The target is a bacterial oxidoreductase, a 2OG-Fe(II) oxygenase.

Target sequence: MTSTLFTIDNFLSKSECAHLVELAEQRSFEPAPITTSRGFEMMPDVRNNTRVMIDDAPRAASLWSRLSPFIRAERVGLPVGLNERFRFYRYRPGQCFRWHYDGRFRRDEMEESALTFMVYLNEDFEGGATEFDLPARSVVPHTGTALIFEHRLRHQGAPVVSGTKYVLRSDVMFRRAG

Starting binder sequence: MRITFLDDFDSPEAAKRYLREKIREIEASIGRDISDDPDDPADISEYFREAADDYRRELAELEQQ

Folding the sequences together gives this model.
């Protein structure tokens, strides 16, 4: 096994997903920049979806207890939790997040993320697959399906053709022994 | 709940080919990396160099078989 990329169907119920969409829509979704080694840049040709960030430690703990049986050790350590900063992504027709990698979140010198954790919150849209370059895979969103993958896998959110796509995103945190 | 793995390899040779391609892909992107907006600009290049090193280590382990 040389990489981690898997889905868990029915990770959240339809009612849990609907509640999360309602929570996110009570906030203001805003266009987001991309990050490069030079800083933060608005590049709508690369990314023009919108997002809301909500810090929610109780939810991170609750979702972690549900996710943790499926998470194995990584080279950076043992799995210990989720990043409490949730990102909600909303894609309207024509919106995408082109080919990129995810970066890591470092909590301290002993704890950092290595896996992206996403949940599709709805499926009443067309387009909007999560596509991976290498390995070459396309994940079709289904409501409540979790997608877990290494940050270092190159991927994109393909354009939504019709409808609106919602995604919940966090990171799986790992801690070195010590 | 139903789990579906999307990255299984059917032989050590397939895994080695994949790792060689991943190393080439990541090393070609260093200095040109694009990431999500909360990620740390100061860490991006270092993280991708570490990722390439990890893949090289994994490849070396498989080559010892």
């Amino acid at each position: 096994m040389t990489s981690t990329l898997f889905t868990i169907d029915n990770f959240l119920s339809k009612s849990e997903c609907a509640h999360l969409v309602e929570l996110a829509e009570q906030r203001s979704f805003e266009p987001a920049p991309i990050t490069t080694s030079r800083g933060f840049e608005m590049m709508p040709d690369v990314r023009n979806n919108t997002r809301v960030m909500i810090d929610d430690a109780p939810r991170a703990a609750s979702l972690w207890s549900r996710l943790s049986p499926f998470i194995r050790a990584e080279r950076v350590g043992l799995p210990v939790g989720l990043n409490e900063r949730f990102r909600f992504y909303r894609y309207r027709p024509g919106q995408c997040f082109r080919w990129h990698y995810d970066g890591r979140f470092r909590r301290d010198e002993m704890e950092e993320s290595a896996l992206t954790f996403m949940v599709y919150l709805n499926e009443d849209f067309e387009g909007g697959a999560t596509e991976f370059d290498l390995p070459a895979r396309s994940v079709v969103p289904h409501t409540g399906t979790a997608l877990i993958f290494e940050h270092r896998l190159r991927h994109q959110g393909a354009p939504v053709v019709s409808g609106t796509k919602y995604v919940l995103r966090s990171d799986v945190m790992f801690r070195r022994a010590g | 709940m139903r789990i579906t793995f999307l990255d299984d390899f059917d032989s050590p040779e397939a895994a080695k080919r994949y790792l060689r391609e991943k190393i080439r892909e990541i090393e070609a992107s260093i200095g040109r990396d694009i990431s999500d907006d909360p990620d740390d600009p100061a860490d991006i290049s270092e993280y991708f160099r570490e990722a390439a090193d990890d893949y090289r280590r994994e490849l070396a382990e498989l080559e010892q078989q």

The structures and binding effects described here are all computed estimates, not measurements, and would need experiments to confirm them.

With the starting design as the first template, what happens if D36V, P38G and D43E are made together, the first on the binder's second strand, the second in the loop after it and the third on helix 2? The predicted affinity is higher. Asp36 of the binder had formed salt bridges with target Arg47, Arg87 and Arg169 and a hydrogen bond with target Tyr89. Val36 gives these up, but lies against target Thr35 and pairs with it backbone to backbone. Pro38 had rested on target Arg87; Gly38 instead makes a backbone hydrogen bond to Thr35. Glu43 keeps the salt bridges that Asp43 made with target Arg104 and Arg106. One possible reading is that a nonpolar side chain suits position 36 better than a charged one, though the three substitutions are not separated. All three stay in the template.

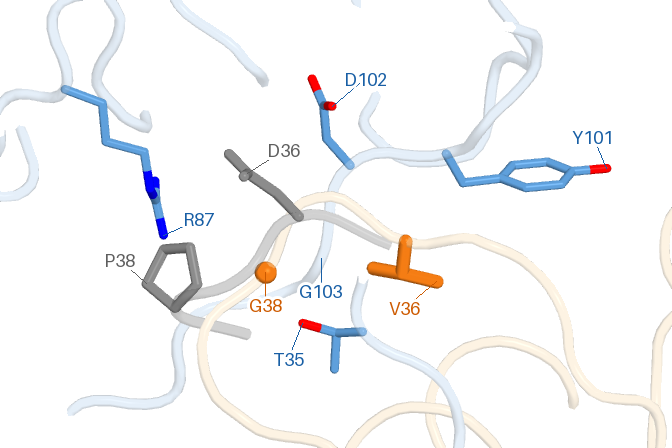
D36V and P38G with target residues Thr35, Arg87, Tyr101, Asp102 and Gly103; the old side chains are gray, the new ones orange and the target's residues blue, with the old binder laid onto the new pose. Each close-up shows one of several predicted models, with close polar atoms joined by dashes; only those that persist from model to model count as bonds in the text.

Next, does Tyr47 on helix 2, which lies against target Arg104 and His151, need its hydroxyl group, or will Y47F serve? The substitution is favored by the calculation. Phe47 keeps both neighbors and adds contact with target Arg152. No hydrogen bond was seen from Tyr47 in the template, so the hydroxyl was probably a polar group with little to do here, while the aromatic ring does the useful work. Nothing else was changed, so the gain belongs to this substitution, and Phe47 joins the template.

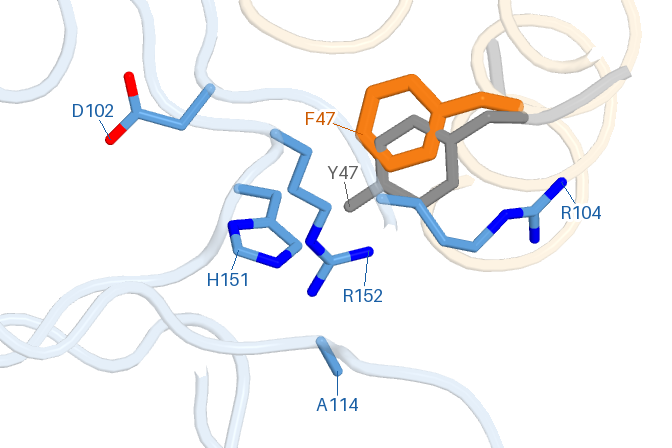
Y47F with target residues Asp102, Arg104, Ala114, His151 and Arg152.

Could a much larger side chain at the start of helix 2 cover more of the target, as in P41W? This one comes out behind in the prediction. Pro41 sits against target Thr35, Gly39 and Phe40. Trp41 touches all three and reaches target Arg38 as well, yet the extra contact brings no predicted benefit. Nearby, binder Glu43 loses its packing against target Arg106. The likeliest inference is that Trp is too bulky for this spot, although the contacts alone don't prove it. Pro41 is retained.

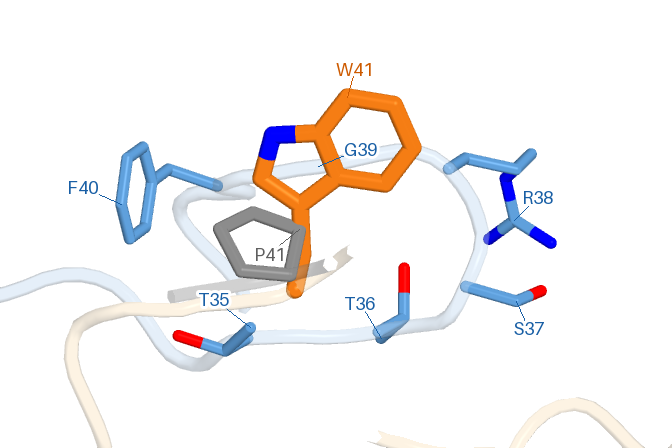
P41W with target residues Thr35, Thr36, Ser37, Arg38, Gly39 and Phe40.

How much does the side chain of Val36 matter, if V36G removes it while E58D shortens an acid far along helix 2? Predicted binding is much weaker. Gly36 still makes a backbone hydrogen bond to target Thr35 and adds backbone pairing with target Tyr101, but the valine's packing on Thr35 is gone. Asp58 keeps a salt bridge with target Arg75 and loses the one Glu58 made with Arg152. Elsewhere, binder Asp33 loses its salt bridge with target Arg38. The missing nonpolar side chain at 36 may be an important part of the drop, but the pair was tested together. The template is unchanged.

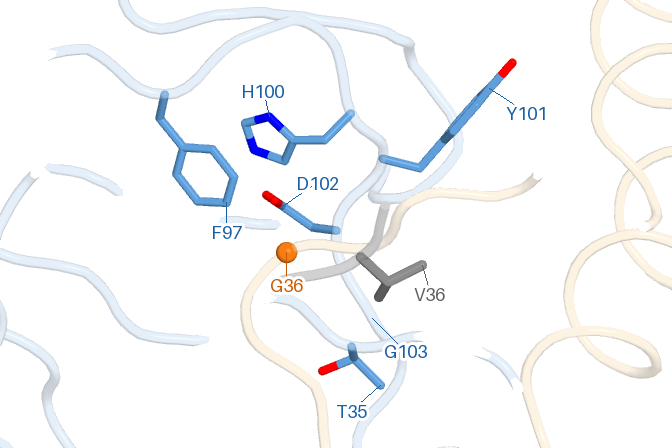
V36G with target residues Thr35, Phe97, His100, Tyr101, Asp102 and Gly103.

Can the first strand tolerate a polar side chain, I3Q, when E58Q also removes a charge from helix 2? The calculation puts this version about level with the template. Ile3 had nestled against target Ile8 and Phe70; Gln3 touches Phe6 and Phe70 instead. Gln58 loses both of Glu58's salt bridges, with target Arg75 and Arg152, and only grazes Arg152 and Thr2. Meanwhile binder Asp54 gains a salt bridge with Arg152, which may make up for some of the lost charge pairing. A level result does not show that each substitution is neutral, since one could offset the other. Neither is carried forward.

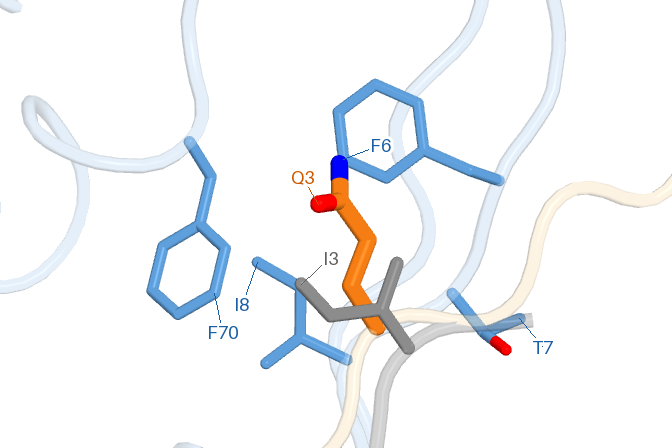
I3Q with target residues Phe6, Thr7, Ile8 and Phe70.

What do charge changes do at the edge of the interface, with D8K in a loop and L19D on helix 1? Predicted affinity is lower. Asp8 had only a light touch on target Arg137, and Lys8 has no lasting contact. Leu19 had brushed target Thr2, and Asp19 likewise finds no stable partner. Binder Glu46 gains a salt bridge with target Arg104, but Ile26 loses its packing on target Tyr101. Putting a positive charge near Arg137 is a plausible handicap; how much each substitution contributes is unknown. Asp8 and Leu19 remain.

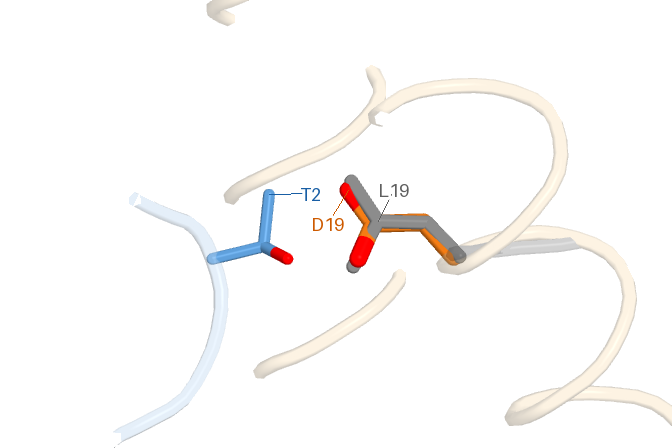
L19D with target residue Thr2.

Are two acids near the target's arginines worth keeping, or can D33G, in the loop before strand 2, and E58Q, on helix 2, replace them? The paired change comes out ahead in the prediction. This is surprising from the contacts: Asp33 gives up a salt bridge with target Arg38 and packing on Thr36, while Gly33 makes no steady contact. Gln58 gives up salt bridges with Arg75 and Arg152 for light touches on Met1, Thr2 and Arg152. On helix 1, binder Glu25 now lies against target Leu134 and Arg154, and Ser29 gains a hydrogen bond with Tyr101. Other contacts are lost, including that of Ile26 with Tyr101, so the list does not settle why the pair helps. Both substitutions enter the template.

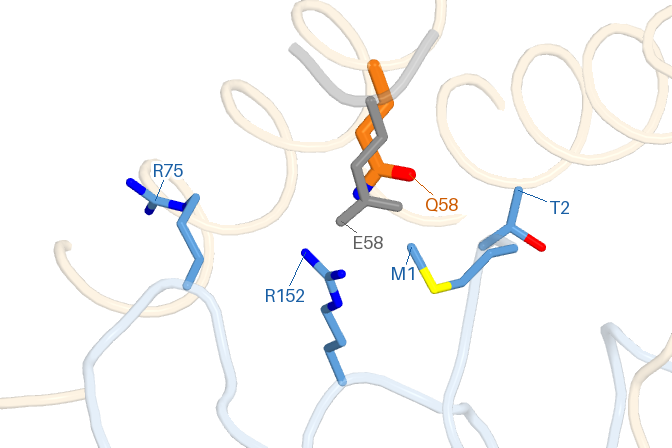
E58Q with target residues Met1, Thr2, Arg75 and Arg152.

What if helix 2 takes on more polar character through P41E at its start and F48Y further along? Predicted binding is far weaker, and the model no longer settles on a dependable pose. In the template, Pro41 rests against target Thr35, Gly39 and Phe40, and Phe48 against Tyr101 and Arg152. Without a trustworthy placement, new contacts cannot be described for either residue. Added polarity at these packed positions may be costly, but the result cannot say which one matters more. Pro41 and Phe48 stay.

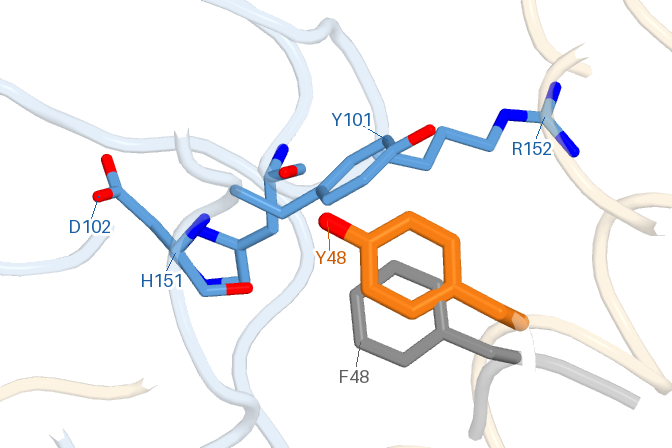
F48Y with target residues Tyr101, Asp102, His151 and Arg152, the variant laid onto the earlier design's pose.

Can other side chains take over from Tyr18 on helix 1 and from Pro41 and Arg57 on helix 2, using Y18H, P41Y and R57M? The set is disfavored by the calculation. Tyr18 packs against target Thr2, Leu134 and Pro135, and its side chain hydrogen-bonds to the backbone of Leu134; His18 retains only Pro135. Tyr41 keeps Gly39 and Phe40 but drops Thr35. Arg57 merely brushed target Arg75, and Met57 makes no steady contact. The smaller ring at 18 may account for some of the lost packing, but three substitutions share the result. None is adopted.

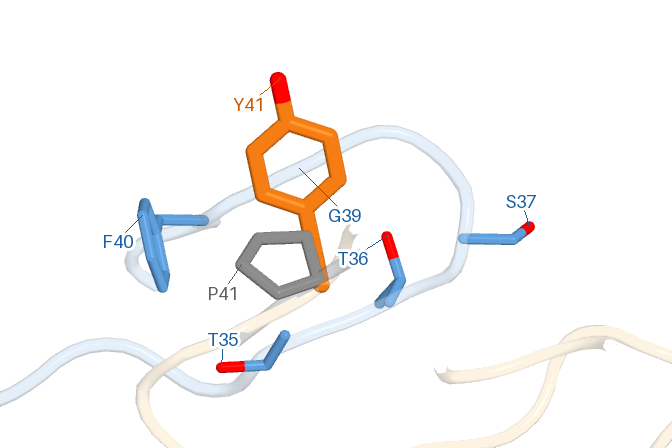
P41Y with target residues Thr35, Thr36, Ser37, Gly39 and Phe40.

Is Ser35, on the second strand, replaceable by a nonpolar residue, as in S35P? Predicted affinity is lower. The backbone hydrogen bond with target Tyr101 is still present, so the position's own contact does not explain the loss. Around it, binder Val36 no longer packs on target Thr35, and the side chain of binder Lys22 shifts its hydrogen bond from the backbone of Leu134 to that of Arg152. Those shifts may matter, but the cause remains open. As the only change made, S35P bears the lower prediction by itself, and Ser35 is kept.

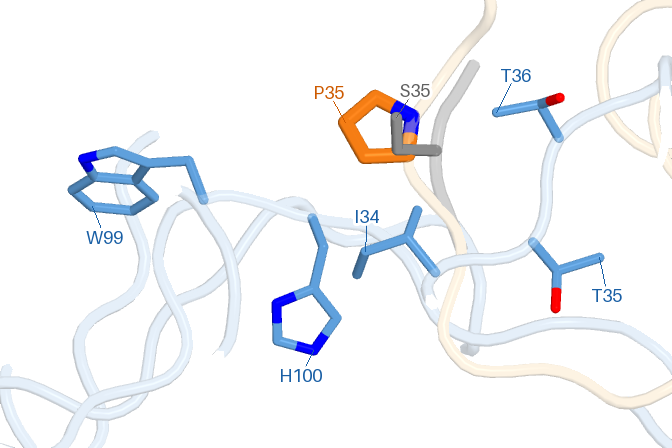
S35P with target residues Ile34, Thr35, Thr36, Trp99 and His100.

What becomes of helix 1 when two charges are removed together, by K22M and E25Q? This version falls behind in the prediction. Lys22 both packs on target Leu134 and hydrogen-bonds to its backbone; Met22 keeps only the packing. Gln25 keeps Glu25's hydrogen bond with target Tyr101 and gains one with Asp133, where the glutamate had placed two negative charges close together. At a distance, binder Val36 loses contact with target Tyr101 and Gly103. The nonpolar Met cannot replace the lysine's polar contact, a possible reason for the weaker result, but the pair leaves this unproven. The template keeps Lys22 and Glu25.

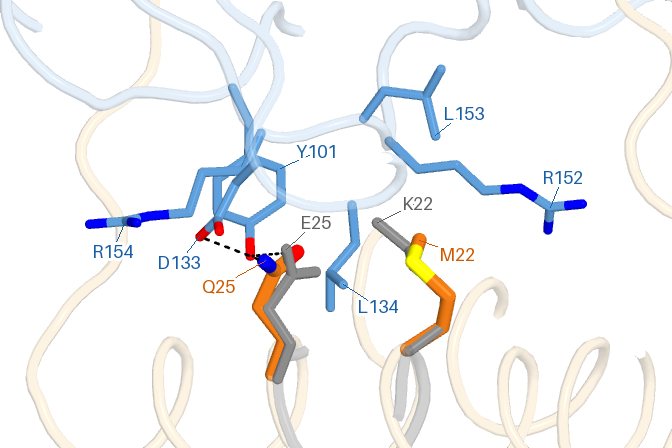
K22M and E25Q with target residues Tyr101, Asp133, Leu134, Arg152, Leu153 and Arg154.

Does I3Q fare differently on the current template when its partner is A51S, a small polar change on helix 2? Predicted binding is weaker this time. Ile3 touches target Phe6 and Phe70, and Gln3 holds on to Phe6 alone. Ser51 still packs against target Arg152, much as Ala51 did. The first strand also loses backbone pairing at two places: binder Arg2 with target Asp9, and binder Thr4 with target Thr7. A polar side chain facing the target's phenylalanines may be a poor match, yet I3Q came out level in other company, so the doubt stands. Ile3 and Ala51 remain.

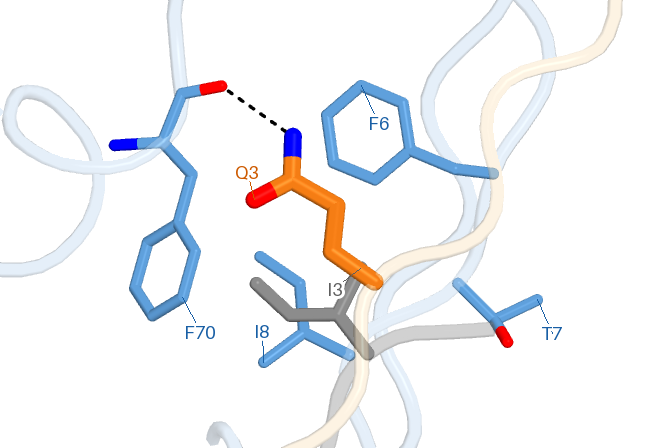
I3Q with target residues Phe6, Thr7, Ile8 and Phe70.

Would the first strand gain from a nonpolar residue at position 2, R2I, while E50D shortens an acid on helix 2? The combination is disfavored by the calculation. Arg2 pairs backbone to backbone with target Asp9; with Ile2 that pairing disappears, leaving a faint touch on Phe6. Next to it, binder Ile3 loses its packing on Phe6. Asp50 preserves the salt bridge with target Arg104 and is no longer crowded against Glu112, a like charge. The visible losses gather on the first strand, which hints at R2I without isolating it. The template does not change.

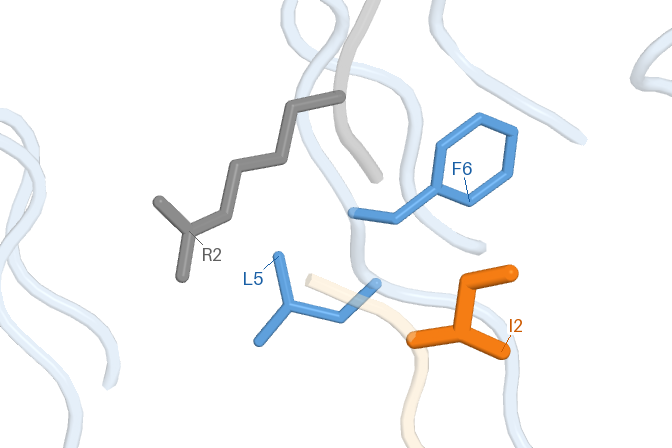
R2I with target residues Leu5 and Phe6, the old binder laid onto the new pose.

Do acids belong at three places near the target's basic patches after all, with G33D, V36D and E43D? Predicted affinity is far lower. Asp36 regains salt bridges with target Arg47, Arg87 and Arg169 and a hydrogen bond with Tyr89, but loses Val36's packing on Thr35, Tyr101 and Gly103. It also sits close to target Asp102, and that like-charge repulsion may offset some of the attraction. Asp43 keeps Arg104 and loses Arg106, while Asp33 only skims Thr35 and Thr36. More salt bridges at one position do not rescue the set, and blame cannot be divided among the three. Gly33, Val36 and Glu43 stay.

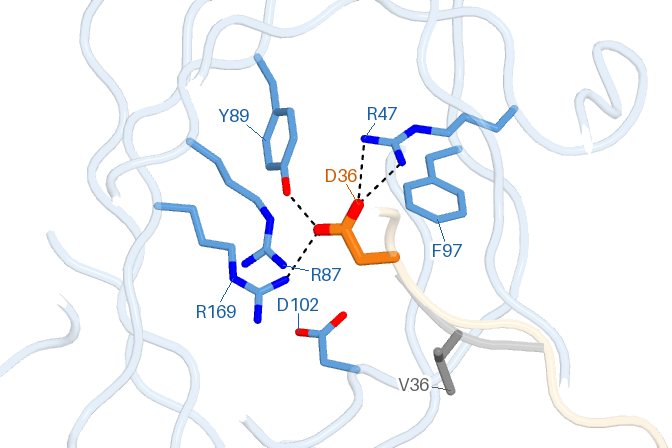
V36D with target residues Arg47, Arg87, Tyr89, Phe97, Asp102 and Arg169, the old binder laid onto the new pose.

If R2I is paired instead with K22M, on helix 1, does the outcome change? The two substitutions come out behind in the prediction. Ile2 again lacks the backbone pairing with target Asp9 and only skims Thr7, Ile8 and Asp9. Met22 again packs on Leu134 without the lysine's hydrogen bond to its backbone. Binder Asp7 also loses its packing on target Leu5. Losing polar contacts at both positions is a reasonable explanation, though their shares cannot be separated. Arg2 and Lys22 are kept.

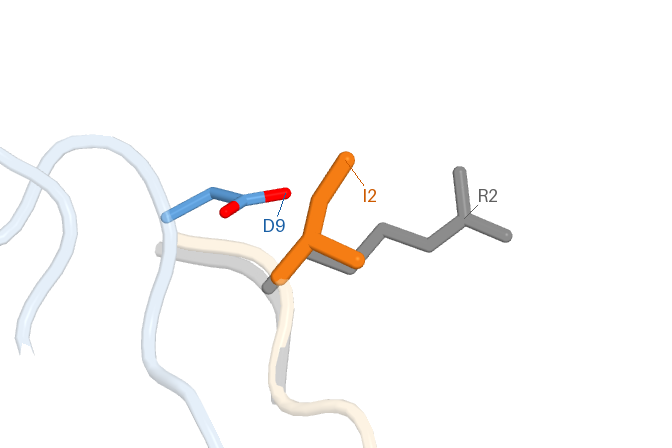
R2I with target residue Asp9.

The overall best is therefore the template set by the D33G and E58Q step, which also carries D36V, P38G, D43E and Y47F. Its predicted affinity is far higher than the starting design's.

Final binder sequence: MRITFLDDFDSPEAAKRYLREKIREIEASIGRGISVDGDDPAEISEFFREAADDYRRQLAELEQQ

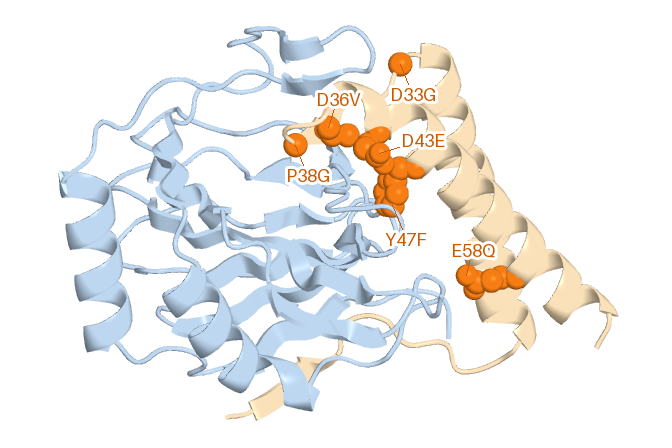
The whole final complex, with the target pale blue, the binder pale orange and the side chains that differ from the start shown as orange spheres.

What this target wants, as far as the predictions show, begins with the binder's second strand. They favor a medium-sized nonpolar residue at 36: valine arrived with a gain, while the glycine and aspartate versions both fell far behind, always in company. Acid is still useful next door, where Asp37 in the final model forms salt bridges with target Arg47 and Arg169. Ser35 is worth keeping, since proline alone lowered the prediction.

On helix 2, the predictions favor phenylalanine at 47 and proline at 41. Trp41 did worse alone, and Glu41 and Tyr41 did worse in combinations. Phe48 packs on target Tyr101 and Arg152, and its one tested replacement belonged to a failed pair. Glu43 and Glu50 meet target arginines, as does Asp54, so acids fit that face. Not every acid is needed, though: Gln58 appeared in one level result and one gain, the latter together with Gly33.

On the first strand and helix 1, Arg2 and Lys22 look worth keeping, because each replacement fell behind in two different combinations. Tyr18 offers both packing and a hydrogen bond, though its replacement was never tested alone. Ile3 suits its greasy neighbors, but the evidence against glutamine is mixed.

The predictions advise against extra bulk at 41, polar or charged groups where the binder packs closely, and counting salt bridges as if each must help.